Engineer: The binder covers a patch of helices and connecting loops on the delta subunit of bacterial ATP synthase, where hydrophobic side chains lie among charged ones. It is a 68-residue minibinder that meets this surface with two helices.

The target is: MTNPVTRRYASALSELATEASCFDNVVADLRGMAALLNESPALKTTLTNPGFMRDERKAVLGAVVDKGGLHAISRNFLFLLVDNNRMGVFTEILSSLEALYDEQTGRVRAEVTSASPLDDAALEQLKTHLLSVTGKKEVILETQVDPELIGGIVTRVGDLVFDGSIQTQLRLIRQKLLNQETPAEA

The starting design is: SSEESEEEMKEKRKRKLREFKEKLERLIEELDEEIAQGDGEGNEMRKILKEALIDVIEKVEEELEELD

The two are predicted to dock like this:
Amino acid sequence: MTNPVTRRYASALSELATEASCFDNVVADLRGMAALLNESPALKTTLTNPGFMRDERKAVLGAVVDKGGLHAISRNFLFLLVDNNRMGVFTEILSSLEALYDEQTGRVRAEVTSASPLDDAALEQLKTHLLSVTGKKEVILETQVDPELIGGIVTRVGDLVFDGSIQTQLRLIRQKLLNQETPAEA
Amino acid sequence: SSEESEEEMKEKRKRKLREFKEKLERLIEELDEEIAQGDGEGNEMRKILKEALIDVIEKVEEELEELD
Repeated sequence: MTNPVTRRYASALSELATEASCFDNVVADLRGMAALLNESPALKTTLTNPGFMRDERKAVLGAVVDKGGLHAISRNFLFLLVDNNRMGVFTEILSSLEALYDEQTGRVRAEVTSASPLDDAALEQLKTHLLSVTGKKEVILETQVDPELIGGIVTRVGDLVFDGSIQTQLRLIRQKLLNQETPAEA
Repeated sequence: SSEESEEEMKEKRKRKLREFKEKLERLIEELDEEIAQGDGEGNEMRKILKEALIDVIEKVEEELEELD
């Protein structure tokens, strides 16, 4: 559930980044920060835990941002979050920002679960199908493998679920055969 | 007196900086454990973070020397 504070932070940042023509850079920078926090629980704790004073958290953040070469808008935004004790909701803010970014660029994210890794040909066919169904300009596939999945591919786009299971495919084939019961003349 | 207050504030700052340095050193120890158990690209990010934390420690040490 997105609270109004996280939406306001994301909205304000999206407007500033769009006006400055750096929305791509800002999203990339904040994704990089999210990845770093996931890779280092120690850093995450430092920036969110009151065991470090605000000035101390800003010093650590400053060093990290300087090493990463983040865009000035990204850097200033992260400092603002520390100043307002909002680093704890950074992930929610980033999710809201990504939704605004996707809306602006005509993109949609699809979560794809399969029993085994999909090759490039299968991924491209899936992208083409999803573009046709959603009417969007671009589809970003986020793939995962679930060996316990019984056959096929399950794709989730927002609230929509596309189930390409064997059972669904057999039913579609049966429907096609029923629609073509009239014998073709040889 | 004002002289004692100034010396008292200076000692407070030194104590705060030493505590911060100790926290940073513990953070680096935790980070080293993460590096020992991690791999490839994740460790590249962690090593850059470690360099950043060492830079902070150096700045703290410089400030401590100025207060001595």

Analyst: All structures and outcomes here are computed, not measured, with each change judged by how a predictive model rates the interface.

Engineer: The first trial is I48F, on the binder's second helix. What happens?

Analyst: Predicted affinity rises sharply, and this becomes the working design. Isoleucine rests against the target's K67, while phenylalanine also reaches L36 and G68. The larger ring probably fills space beside the glycine and covers more hydrophobic surface. The binder's E51 now meets K67 too.

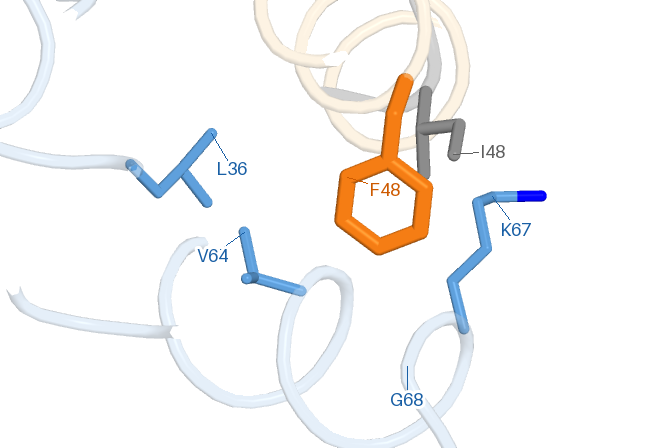
I48F beside target L36, V64, K67 and G68, with the old side chain gray, the new one orange and target residues blue. The close-ups each come from a single predicted structure, whose polar contacts are dashed; the description keeps to bonds found in a majority of the models.

Engineer: What about K16E and E30Q on the first helix, with M45L on the second?

Analyst: The design ranks higher, and all three carry forward. Position 16 still grazes target M53 and E56, 30 stays against A42, and 45 keeps A35, L36 and E39. Leucine may suit that partly hydrophobic patch by being less flexible than methionine, but unchanged contacts cannot show which change helps.

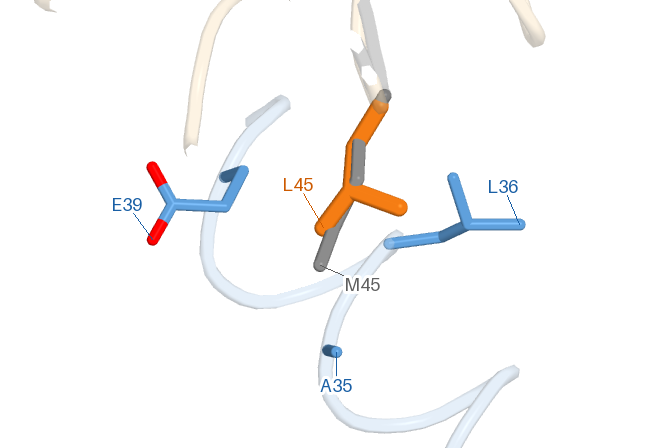
M45L with target A35, L36 and E39.

Engineer: And D39G, in the binder's loop?

Analyst: It ranks about the same, so the working design stands. Neither aspartate nor glycine makes lasting contact with the target.

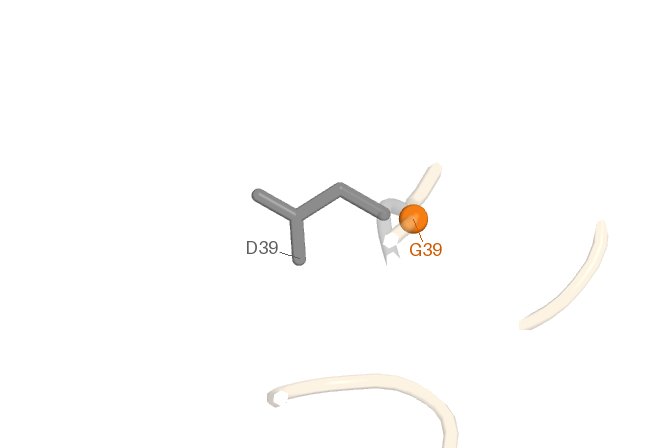
D39G, with no target residue near enough to draw.

Engineer: How do L31M and V56A fare, one on each helix?

Analyst: Predicted affinity holds level, and neither is kept. Methionine brushes target S40 just as leucine does. Alanine gives up valine's contact with A59 and only skims A63, while the binder's K59 gains a salt bridge to target D66. These shifts may offset each other, or simply matter little.

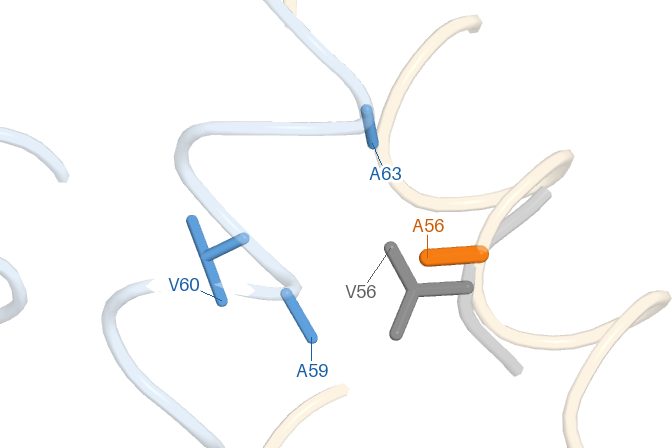
V56A with target A59, V60 and A63.

Engineer: Next come K23I on the first helix and L49M on the second.

Analyst: This is expected to be a much weaker binder, and both are dropped. In the working design, K23 hydrogen-bonds to the backbone of target G51, lies against F52 and forms a salt bridge with E56, while L49 sits against L43. Isoleucine cannot make those polar bonds, a plausible cause. However, the variant has no reliable modelled placement, and methionine may share the blame.

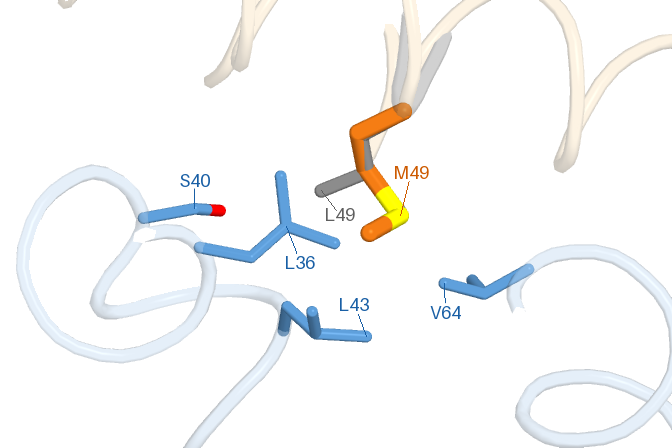
L49M with target L36, S40, L43 and V64.

Engineer: Suppose D39G returns, this time with L31I on the first helix?

Analyst: Predicted affinity rises, and both join the working design. Isoleucine keeps the light touch on target S40 and adds one on A42, while the glycine stays clear of the target. Since D39G alone makes no difference, L31I is the likelier contributor, perhaps because its branched shape fits this edge better.

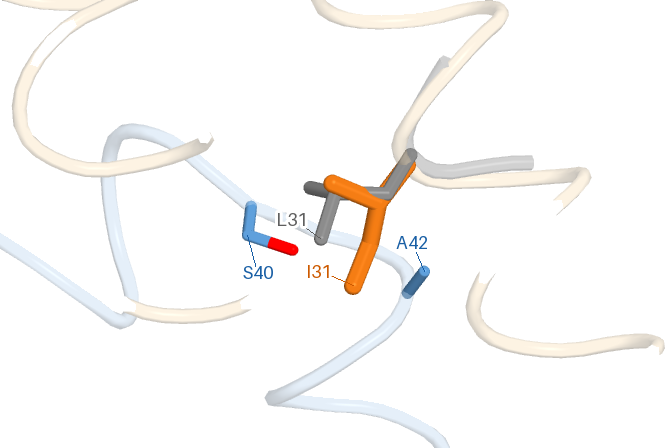
L31I with target S40 and A42.

Engineer: What do L45V and L49V do on the second helix?

Analyst: The design ranks far lower, so both leucines stay. V45 retains target L36 and E39 but loses A35, and V49 still meets L43. The binder's E34 loses its hydrogen bonds to S40 and the A42 backbone, although the first helix gains contacts with P41, A42 and F52. Shorter side chains may make the binder settle differently, and valine is also less suited to helices.

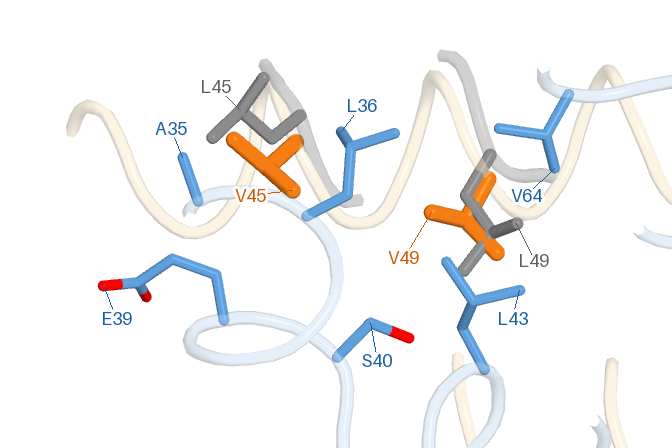
L45V and L49V with target A35, L36, E39, S40, L43 and V64.

Engineer: Then K23N on the first helix, with A52H on the second?

Analyst: Predicted affinity falls steeply, and neither is adopted. The model cannot place this binder with any certainty, so the reasons are inferred from the old contacts. Asparagine is shorter than lysine and lacks the charge to pair with target E56. The binder's A52 nestles against A63, V64 and K67, where histidine may be too bulky.

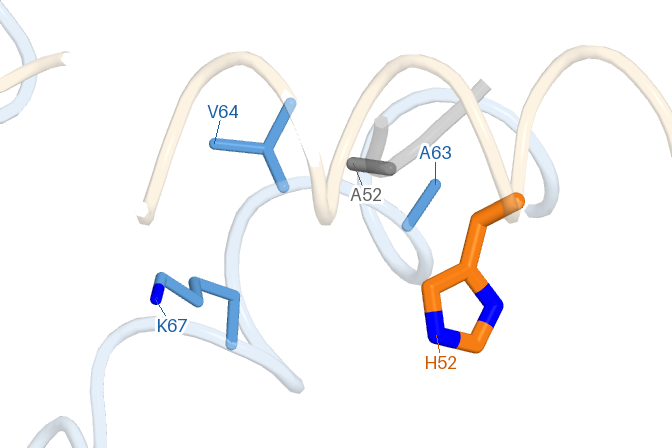
A52H with target A63, V64 and K67.

Engineer: How about L24H and L27V, both on the first helix?

Analyst: A much weaker binder is expected, and the pair is discarded. L24 lightly touches target V60, and L27 rests on A42 and T46. Histidine brings polarity to a hydrophobic spot and valine shortens the reach. Either could hurt, but there is no dependable bound arrangement to inspect.

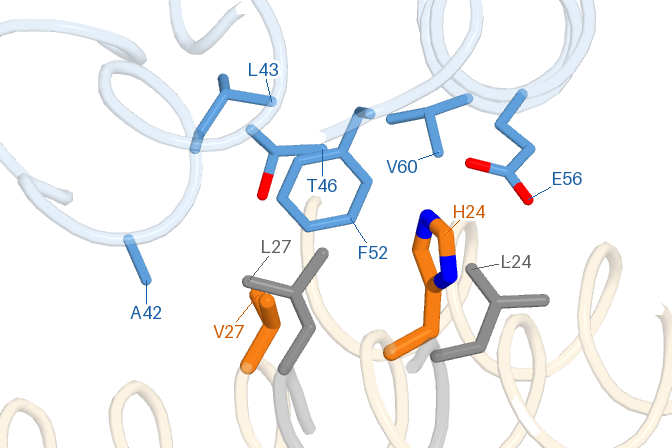
L27V and L24H with target A42, L43, T46, F52, E56 and V60.

Engineer: And L53V with E58K, on the second helix?

Analyst: This ranks higher and becomes the working design. The contacts do not explain why: valine loses leucine's contact with target V60, position 58 has no stable partner before or after, and the binder's L27 loses T46. An effect on the binder's own packing or charge is possible.

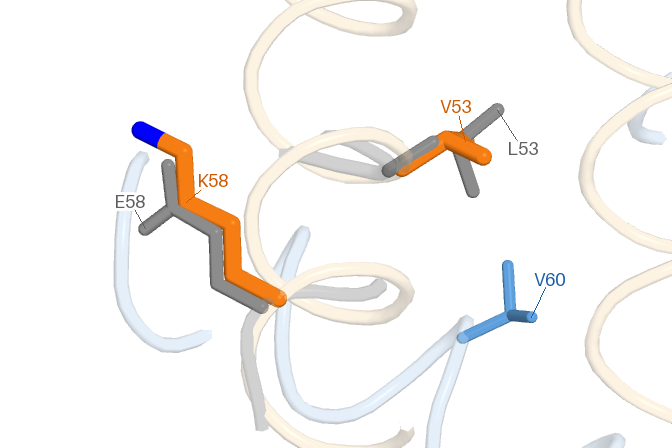
L53V and E58K with target V60.

Engineer: What follows from E16K and E34M on the first helix?

Analyst: Predicted affinity drops a long way, and both are left behind. Lysine at 16 still skims target E56 but no longer M53. The binder's E34 hydrogen-bonds to S40 and the A42 backbone, whereas methionine merely brushes E39 and P41. Losing those bonds seems the likelier cause, though the trial does not isolate it.

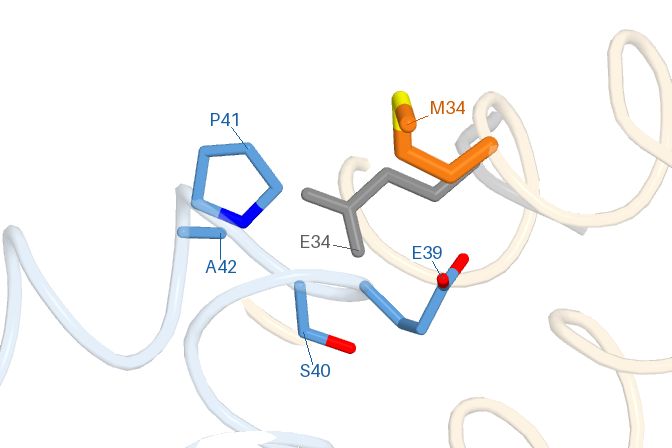
E34M with target E39, S40, P41 and A42.

Engineer: Take F20M on the first helix and R46Y on the second.

Analyst: That design ranks much lower and is set aside. F20 spans target F52, E56, A59 and V60, but methionine keeps only E56. Tyrosine at 46 preserves the hydrogen bond to the backbone of target E39 and adds contact with S40, yet loses arginine's salt bridge. Both losses could matter, and new contacts from the binder's E34 to P41 and A42 do not make up for them.

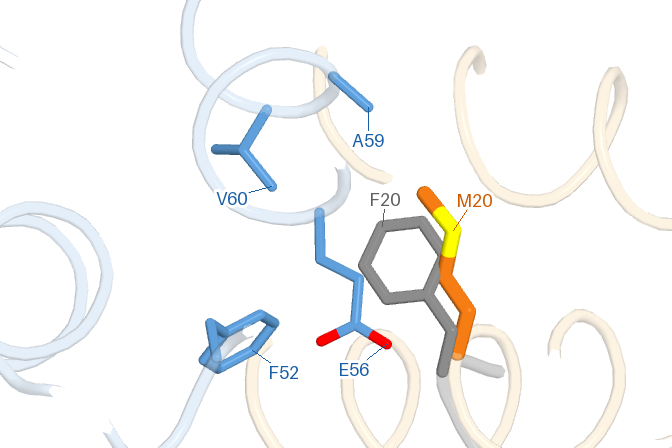
F20M with target F52, E56, A59 and V60.

Engineer: What of E16D and F48Y?

Analyst: Predicted affinity is essentially unchanged, so the working design remains. Aspartate sits more firmly against target M53. Tyrosine keeps the ring's contacts with L36, V64, K67 and G68, adding hydrogen bonds to the backbone of V64 and G68. Meanwhile, target K67 loses its contact with the binder's A52 and its salt bridge with D55, which may cancel the gain.

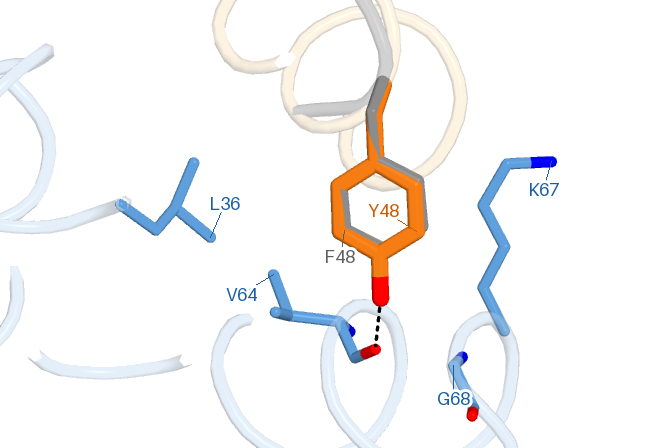
F48Y with target L36, V64, K67 and G68.

Engineer: And E19R with L27M, on the first helix?

Analyst: The ranking holds steady, and neither carries forward. Position 19 stays out of regular contact with the target. Methionine keeps A42 and also reaches L43 and T46, so a longer hydrophobic chain appears to fit, without a clear benefit.

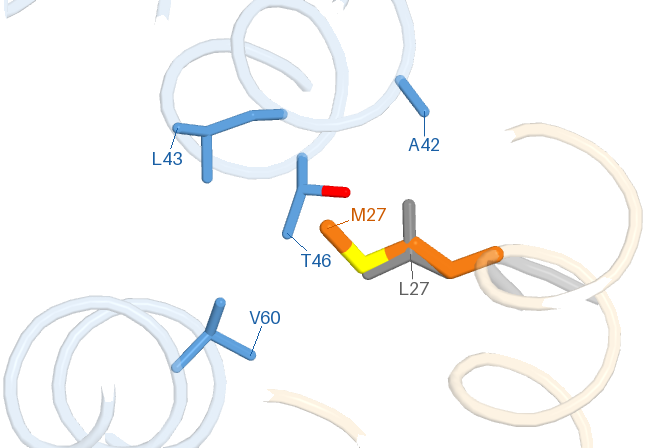
L27M with target A42, L43, T46 and V60.

Engineer: How does E16F do together with R46Q?

Analyst: It is expected to be a weaker binder, so neither is retained. Phenylalanine lies more fully against target M53 and E56. Glutamine still touches target E39 but loses both the salt bridge and the backbone hydrogen bond, although the binder's N43 gains a hydrogen bond to E39. As with R46Y, the missing positive charge is a suspect, but neither trial changes 46 alone.

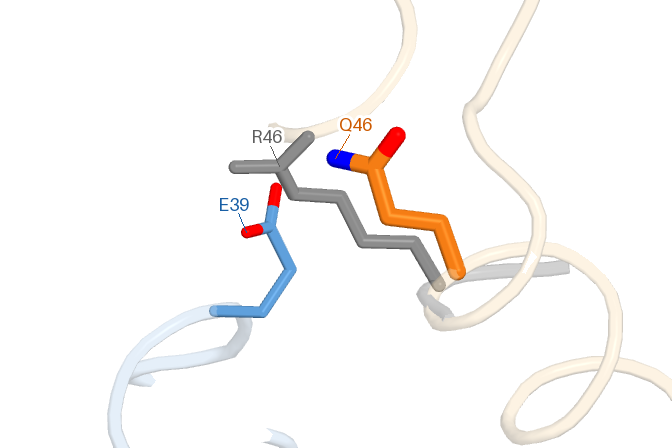
R46Q with target E39.

Engineer: Which design comes out best overall?

Analyst: The one carrying K16E, E30Q, L31I, D39G, M45L, I48F, L53V and E58K. It ranks far above the start, and its interface is predicted with confidence.

Its sequence is: SSEESEEEMKEKRKRELREFKEKLERLIEQIDEEIAQGGGEGNELRKFLKEAVIDVIKKVEEELEELD

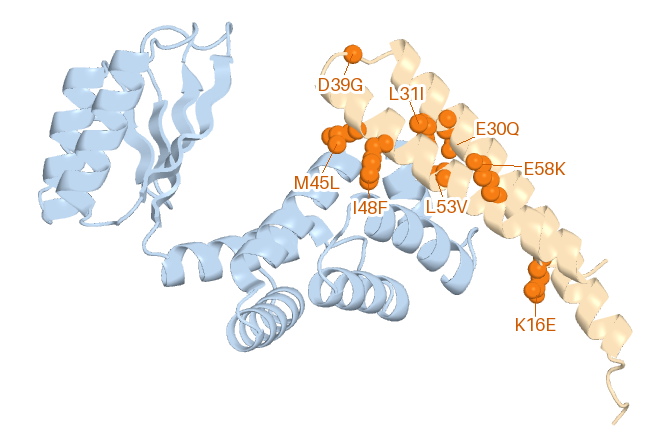
The final complex, with the target pale blue, the binder pale orange and side chains that differ from the start as orange spheres.

Engineer: So what does this target want from a binder?

Analyst: The predictions most clearly favor an aromatic ring at binder position 48, against target L36, V64, K67 and G68. With less certainty, because the changes come in groups, they favor phenylalanine at 20 across F52 and V60, leucines at 45 and 49 near L36 and L43, leucine or methionine at 27 over A42, and a small residue at 52 beside A63.

Around that hydrophobic center, they favor binder side chains with the reach and chemistry for specific polar partners: K23 for target E56 and the G51 backbone, R46 for E39, and E34 for S40 and the A42 backbone. They argue against removing those charges, shortening both leucines to valine or crowding position 52. Added contacts alone do not reliably raise predicted affinity, especially when existing polar bonds are lost.